# A minibinder for a Cloacibacillus phage tail protein

A phenylalanine on one of the target's helices offered a broad, greasy surface among polar and charged neighbors. The target was a phage tail protein from Cloacibacillus, possibly a single domain of it, and the binder was a helical protein of 92 residues. Every structure and effect described here was computed, not measured.

Target sequence: MILLSFEVPDEEFKRAYNALQHIHGGAPKAIMRALNHAADKARKEAVEAVCANYAVKPAEVRRTMVIKRATPNNLLCEIISEGSPRPLIKFNVNPKKPPVQSGKRISQRRKIVAGVKFGVQKALPFAFIAELNNGHIGVFSRKGGKSLPIKQRYSLSIPQAFGNDSIREFLLGQAIKNFSVELDRQIDLILGGGE

Starting binder: EHPTLRRLRGASPAVVAFVASEYLRVLRDNRPEGEAIPDPLFSFEAQLRLAERLVDRVERRVRRSGKPLELGPATRRRYDRALRDLRAMLRR

Predicted structure:
């Protein structure tokens, strides 16, 4: 899934080329460096925002992410997140272990509650927590209403967490701002010979 | 300490403001009904208090830095609405 696809706004493109028109390769270099800086910051902000909104660890989010960096010949950067649905047990599930009172009737058993997104909790009727013979603990349900086979419950993948329009709009807004600031810095460095 | 506050200790004011806006949107759209889930971190009052602390952190960091809070247009609108929602919810 592409989280952010960011090209230079037309006005910024013209500004860089006008400022660096007498320096061979100056504008593409400044633009490339500013794009890749903005992408690095966007990845950091994306990890922070997702982990604050969803019950996932920062390392897990980072491992899903790849930056396709801009080059002088392709002034486009992309942030891509790839991953499969996560087992529901890995989110904020209550209880976290099979209840000791396994002999109770289904109608009397404690409901499983899952908090995938912080601030939202959902009861999951007909789901149960079990430990398999290999020691794996998970959230399961029965397929088609039969007692067997059981099926592990999954929820949101990390790319689907990034599917929220508000997160992508936030990241784009930040990327535009961070690019513009860094572009100014890069233009000054190239003109001043400080590179 | 709430996991969200811990996760955001190093985050910029912009990230904290975005998270606050999302928390307040969820509270606005998903007000608790009837029997609350018994986890105290997810009660309406606890979540409202968390949102208040996030906004306070934004304001303190902006004041300390002297730099204005810079957000893209869409996120600014969401944050401004979130501040109004917070004020309204705290009055009750």

That phenylalanine, target F170, lay against binder V15 and F18 on helix 2. Binder helix 1 met the target around A52, helix 4 met it around E169, and a binder loop reached toward Q121. Each variant was made from the running best.

## The polar patch and the binder's framework

The E22Y variant's predicted binding fell far short of the running best, still the starting design. Binder E22 had hydrogen-bonded to target N164 and S166, and with tyrosine the binder could not be placed reliably. A bulky ring was probably a poor substitute for a carboxylate between these polar partners.

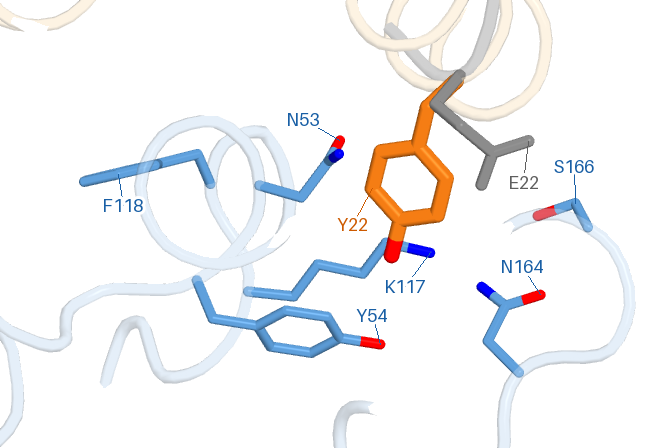
E22Y laid onto the earlier pose near target N164 and S166, with the old side chain gray, the new one orange and target residues blue. Throughout, dashed lines are the polar contacts of just the one model drawn; the text follows the consensus of the predictions, so the two can differ.

Computed against the running best, E45P came out positive for binding and was carried forward. Neither glutamate nor proline at this position in binder helix 3 touched the target consistently, so contacts did not explain the gain. Proline may have steadied the start of the helix.

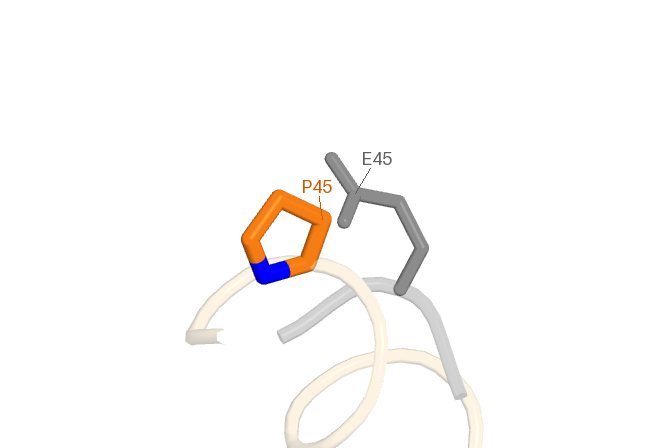
E45P, with no target residue close enough to draw.

With L90A, the binder was predicted to hold the target far less firmly. L90, in helix 4, had no lasting target contact, yet the variant had no dependable placement. The leucine may have supported the binder's own fold.

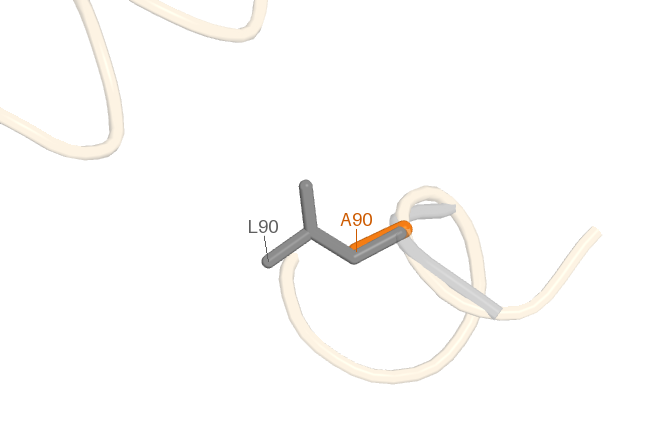
L90A laid onto the earlier pose, with no target residue close enough to draw.

## The alanine patch and the loop facing target Q121

The V19A, R25E and F42L variant greatly underperformed the running best in predicted binding. Binder V19 had covered target A49 and A52, whereas alanine only grazed A52 and N53. R25E removed a positive charge near target K117 without forming a stable contact, and L42 still rested on Q121. Binder T4 and R7 lost hydrogen bonds to the target backbone. The damage could not be apportioned among the mutations.

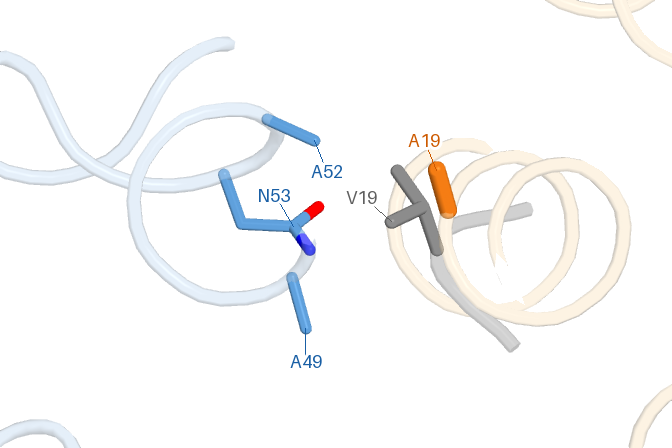
V19A beside target A49, A52 and N53.

For F42G, the computed effect on binding was strongly negative. The binder's ring had leaned on target Q121, and without it no trustworthy arrangement emerged. Glycine both removes contact surface and loosens a loop, and either could have mattered.

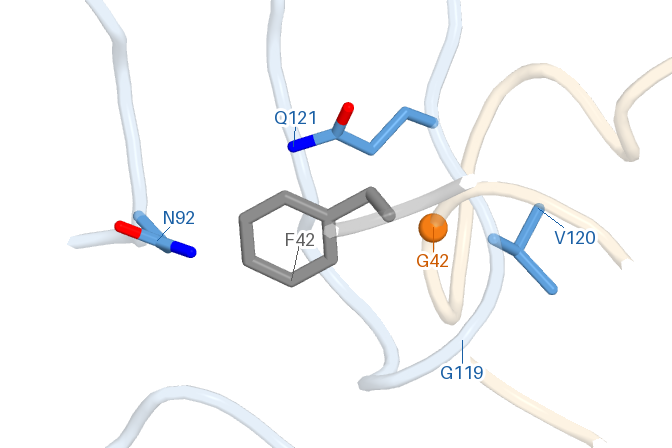
F42G laid onto the earlier pose near target G119, V120 and Q121.

With F42M, the modelled grip was much weaker. Methionine is hydrophobic too, but it failed to keep the contact with target Q121. The binder shifted, separating its T4, V19 and Q47 from target A52, A49 and G119, respectively.

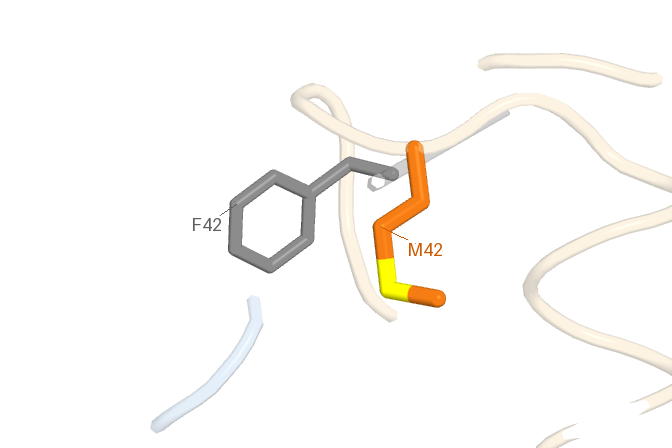
F42M, with the old binder laid onto the new pose and no target residue close enough to draw.

The G10P, I37L and A74L variant lagged far behind the running best in predicted binding. Binder P10 still brushed target E48, L37 lost a faint contact with Q121, and L74 lay against E169 as alanine had. Elsewhere, binder R7 lost its hydrogen bond to the target Y54 backbone, and V19 left A49. The small local changes pointed to no single culprit.

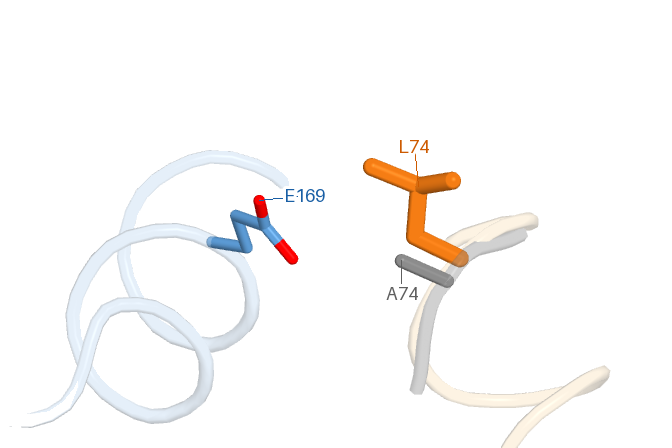
A74L beside target E169.

Computed alone, F42L was strongly negative for binding. Leucine lost target Q121, and the binder shifted and shed the same contacts as with methionine. This mutation could therefore have sufficed to spoil the earlier combination containing it. Together, the replacements suggested that position 42 needed a flat aromatic ring, beyond simple greasiness.

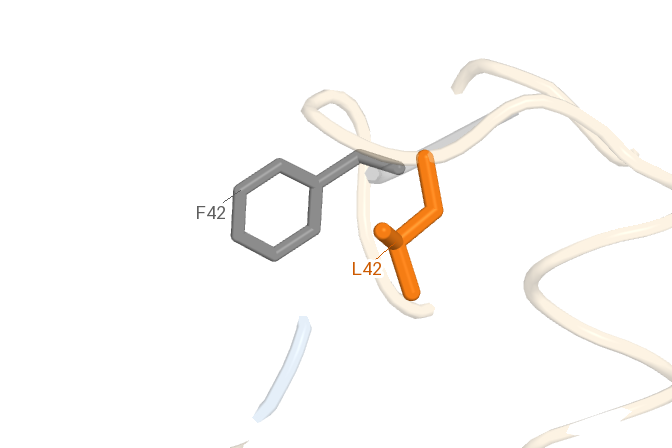
F42L, with the old binder laid onto the new pose and no target residue close enough to draw.

## The region around target S166

With I37V, Q47R and R78P, the binder's predicted hold was far weaker, and its position became uncertain. Binder I37 had only skimmed target Q121, but Q47 had hydrogen-bonded to the G119 backbone, and R78 had rested on S166 while forming a salt bridge with E169. Proline cannot supply that charge and tends to break helices, making R78P a plausible but unproven cause.

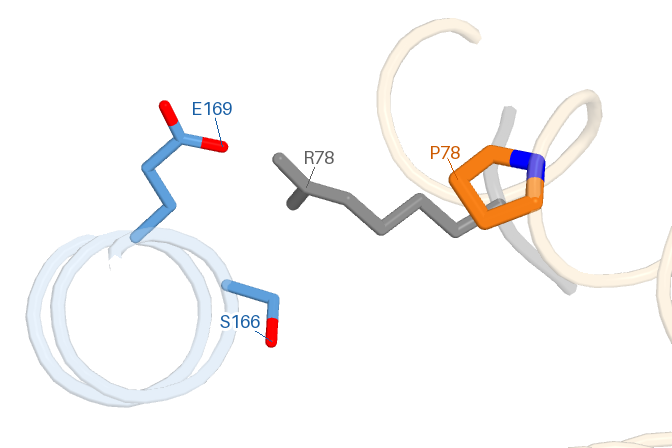
R78P laid onto the earlier pose near target S166 and E169.

The E22S, E33Y and E70G variant's predicted binding was far below the running best. Binder S22, probably too short, made neither hydrogen bond to target N164 or S166. G70 gave up close contact with target K177, while position 33 made no lasting contact either way. Binder T4 and R7 also lost hydrogen bonds to the target backbone.

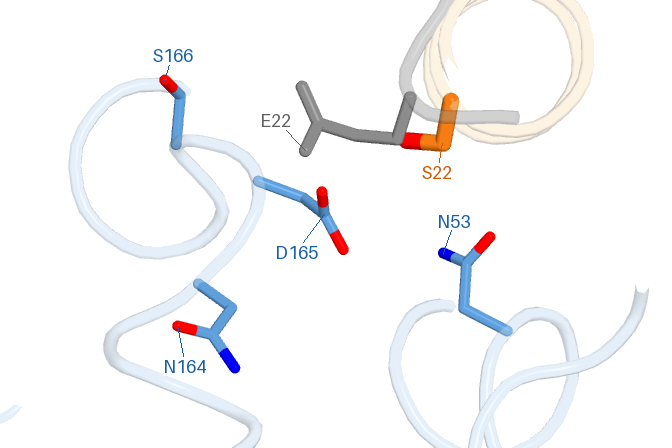
E22S near target N53, N164, D165 and S166.

For V19T, E22L and L71F, the computed outcome was heavily negative for binding. Binder T19 kept target A52 but lost A49, and F71 only grazed Q174, as leucine had. L22 lay against target N53 and D165, but its side chain cannot hydrogen-bond. Every replacement of E22 had now fared badly, consistent with a need for its polar tip, although only tyrosine was tried alone.

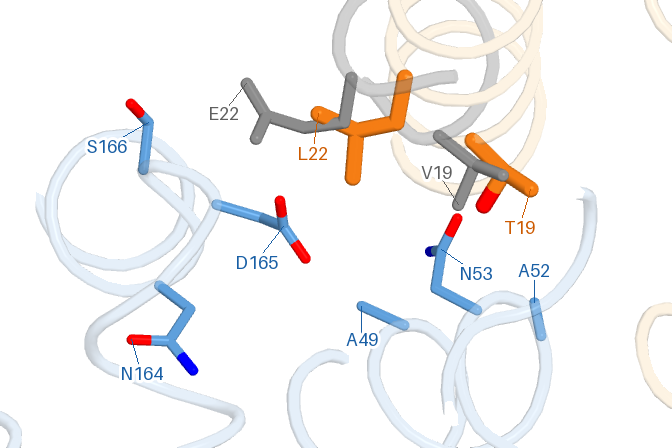
E22L and V19T near target A49, A52, N53, N164 and S166.

## The target loop from K117 to A123

With P3Q, the binder was expected to hold the target about as firmly. Glutamine lay against target F118, which proline had only brushed, but binder R7 lost its hydrogen bond to the Y54 backbone. The changes may have cancelled out, and P3 stayed.

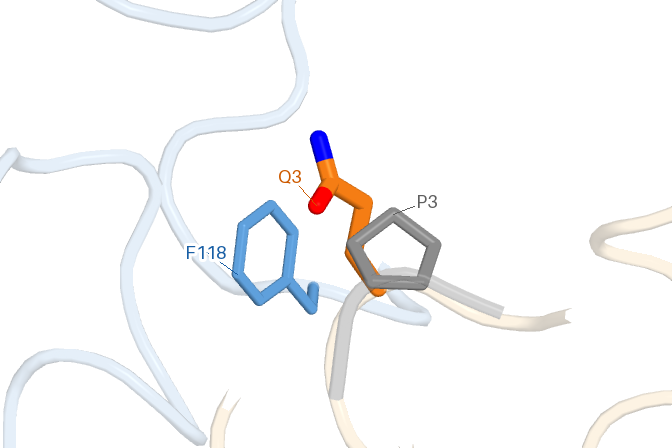
P3Q beside target F118.

The A14E, Y23Q and V26Y variant outperformed the running best in predicted binding, and all three mutations were carried forward. Binder E14 reached target Q174, Q23 remained only lightly engaged, and Y26 settled against K117 and V120, which valine had scarcely reached. Binder L41 took over from F42 at target Q121, forming a backbone-to-backbone hydrogen bond there and also contacting K122. Binder R25 no longer sat near the like charge of K117. A large ring suits the long hydrocarbon stem of lysine, but no mutation could be credited individually.

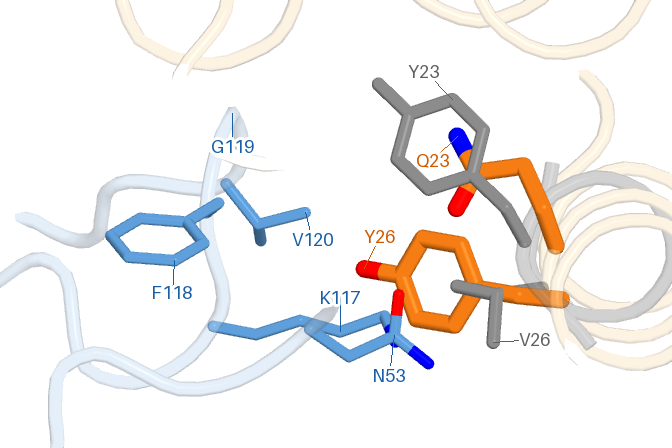
V26Y and Y23Q near target N53, K117, F118 and V120.

Computed against this new running best, L41V was essentially flat for binding and was not kept. Valine lost the side-chain contacts with target Q121, K122 and A123 but preserved the backbone hydrogen bond to Q121. That bond may have mattered more than side-chain size, although new contacts, including binder P40 with target V120, could have compensated.

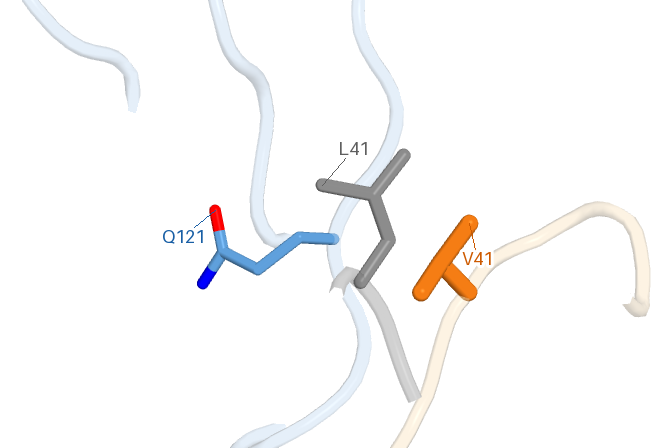
L41V beside target Q121, with the old binder laid onto the new pose.

## The surface around target F170

With V15A, Y26T and Q47E, the binder was predicted to hold the target less firmly. Binder V15 had fitted against target E45 and F170, whereas alanine hardly reached E48 and F170. T26 kept just a trace of contact with target K117, and E47 lost the hydrogen bond to the G119 backbone, possibly because glutamate lacks glutamine's donor group. Any of these losses could have contributed.

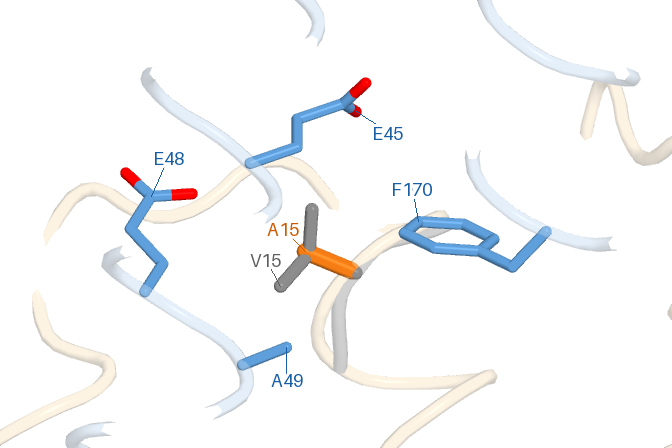
V15A near target E45, E48, A49 and F170.

The E14L, V15L and Y26F variant trailed the running best by a wide margin in predicted binding. Binder L14 still met target Q174, L15 added E48 to its contacts, and F26 kept K117 but traded V120 for N53. The binder shifted, and its helix 1 lost the contact with target F118 and hydrogen bonds to the A52 and V56 backbone. Extra bulk at position 15 may have displaced it, though this was not tested alone.

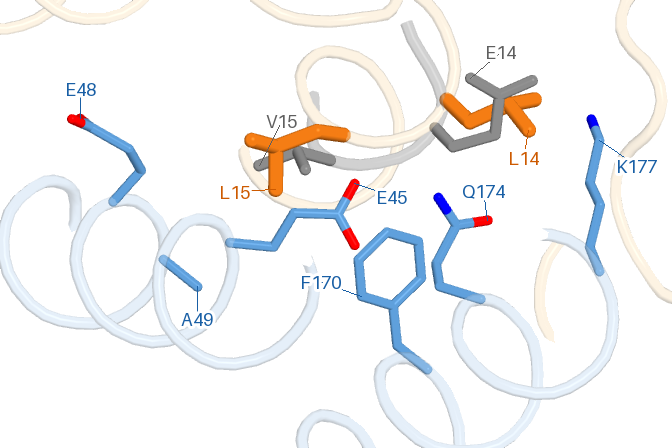
V15L and E14L near target E45, E48, F170 and Q174.

## What the target wants from a binder

The best design combined A14E, Y23Q, V26Y and E45P. It had a confidently modelled interface and far better predicted binding than the start.

Final binder: EHPTLRRLRGASPEVVAFVASEQLRYLRDNRPEGEAIPDPLFSFPAQLRLAERLVDRVERRVRRSGKPLELGPATRRRYDRALRDLRAMLRR

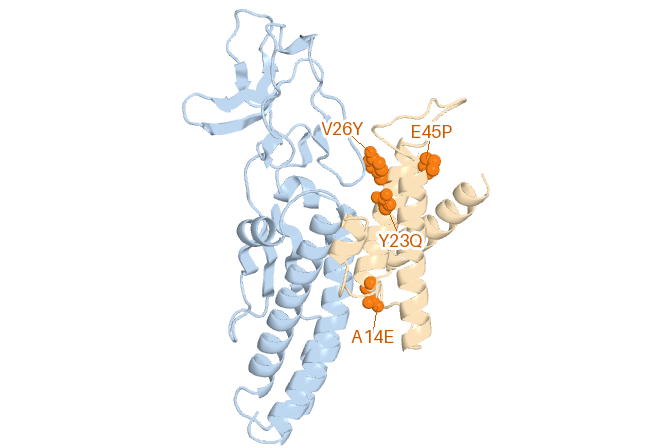
The final complex, with the target pale blue, the binder pale orange and side chains that differ from the start as orange spheres.

The predictions favored a hydrophobic center, with binder V15, F18 and V19 covering target F170, I167, A49 and A52. Around it, they favored polar partners: binder E22 for target S166, R78 for E169, E70 for K177, and T4, R7 and Q47 for exposed backbone. Along the target loop, they favored aromatic rings at binder positions 26 and 42 and a backbone hydrogen bond from position 41, where leucine or valine served. Several of these preferences rested only on combined mutations or modelled contacts.

The predictions argued against replacing E22 or F42 and, more tentatively, against changing the valines at 15 and 19 or putting proline within helix 4. They also favored keeping binder P45 and L90, although neither made steady contact with the target.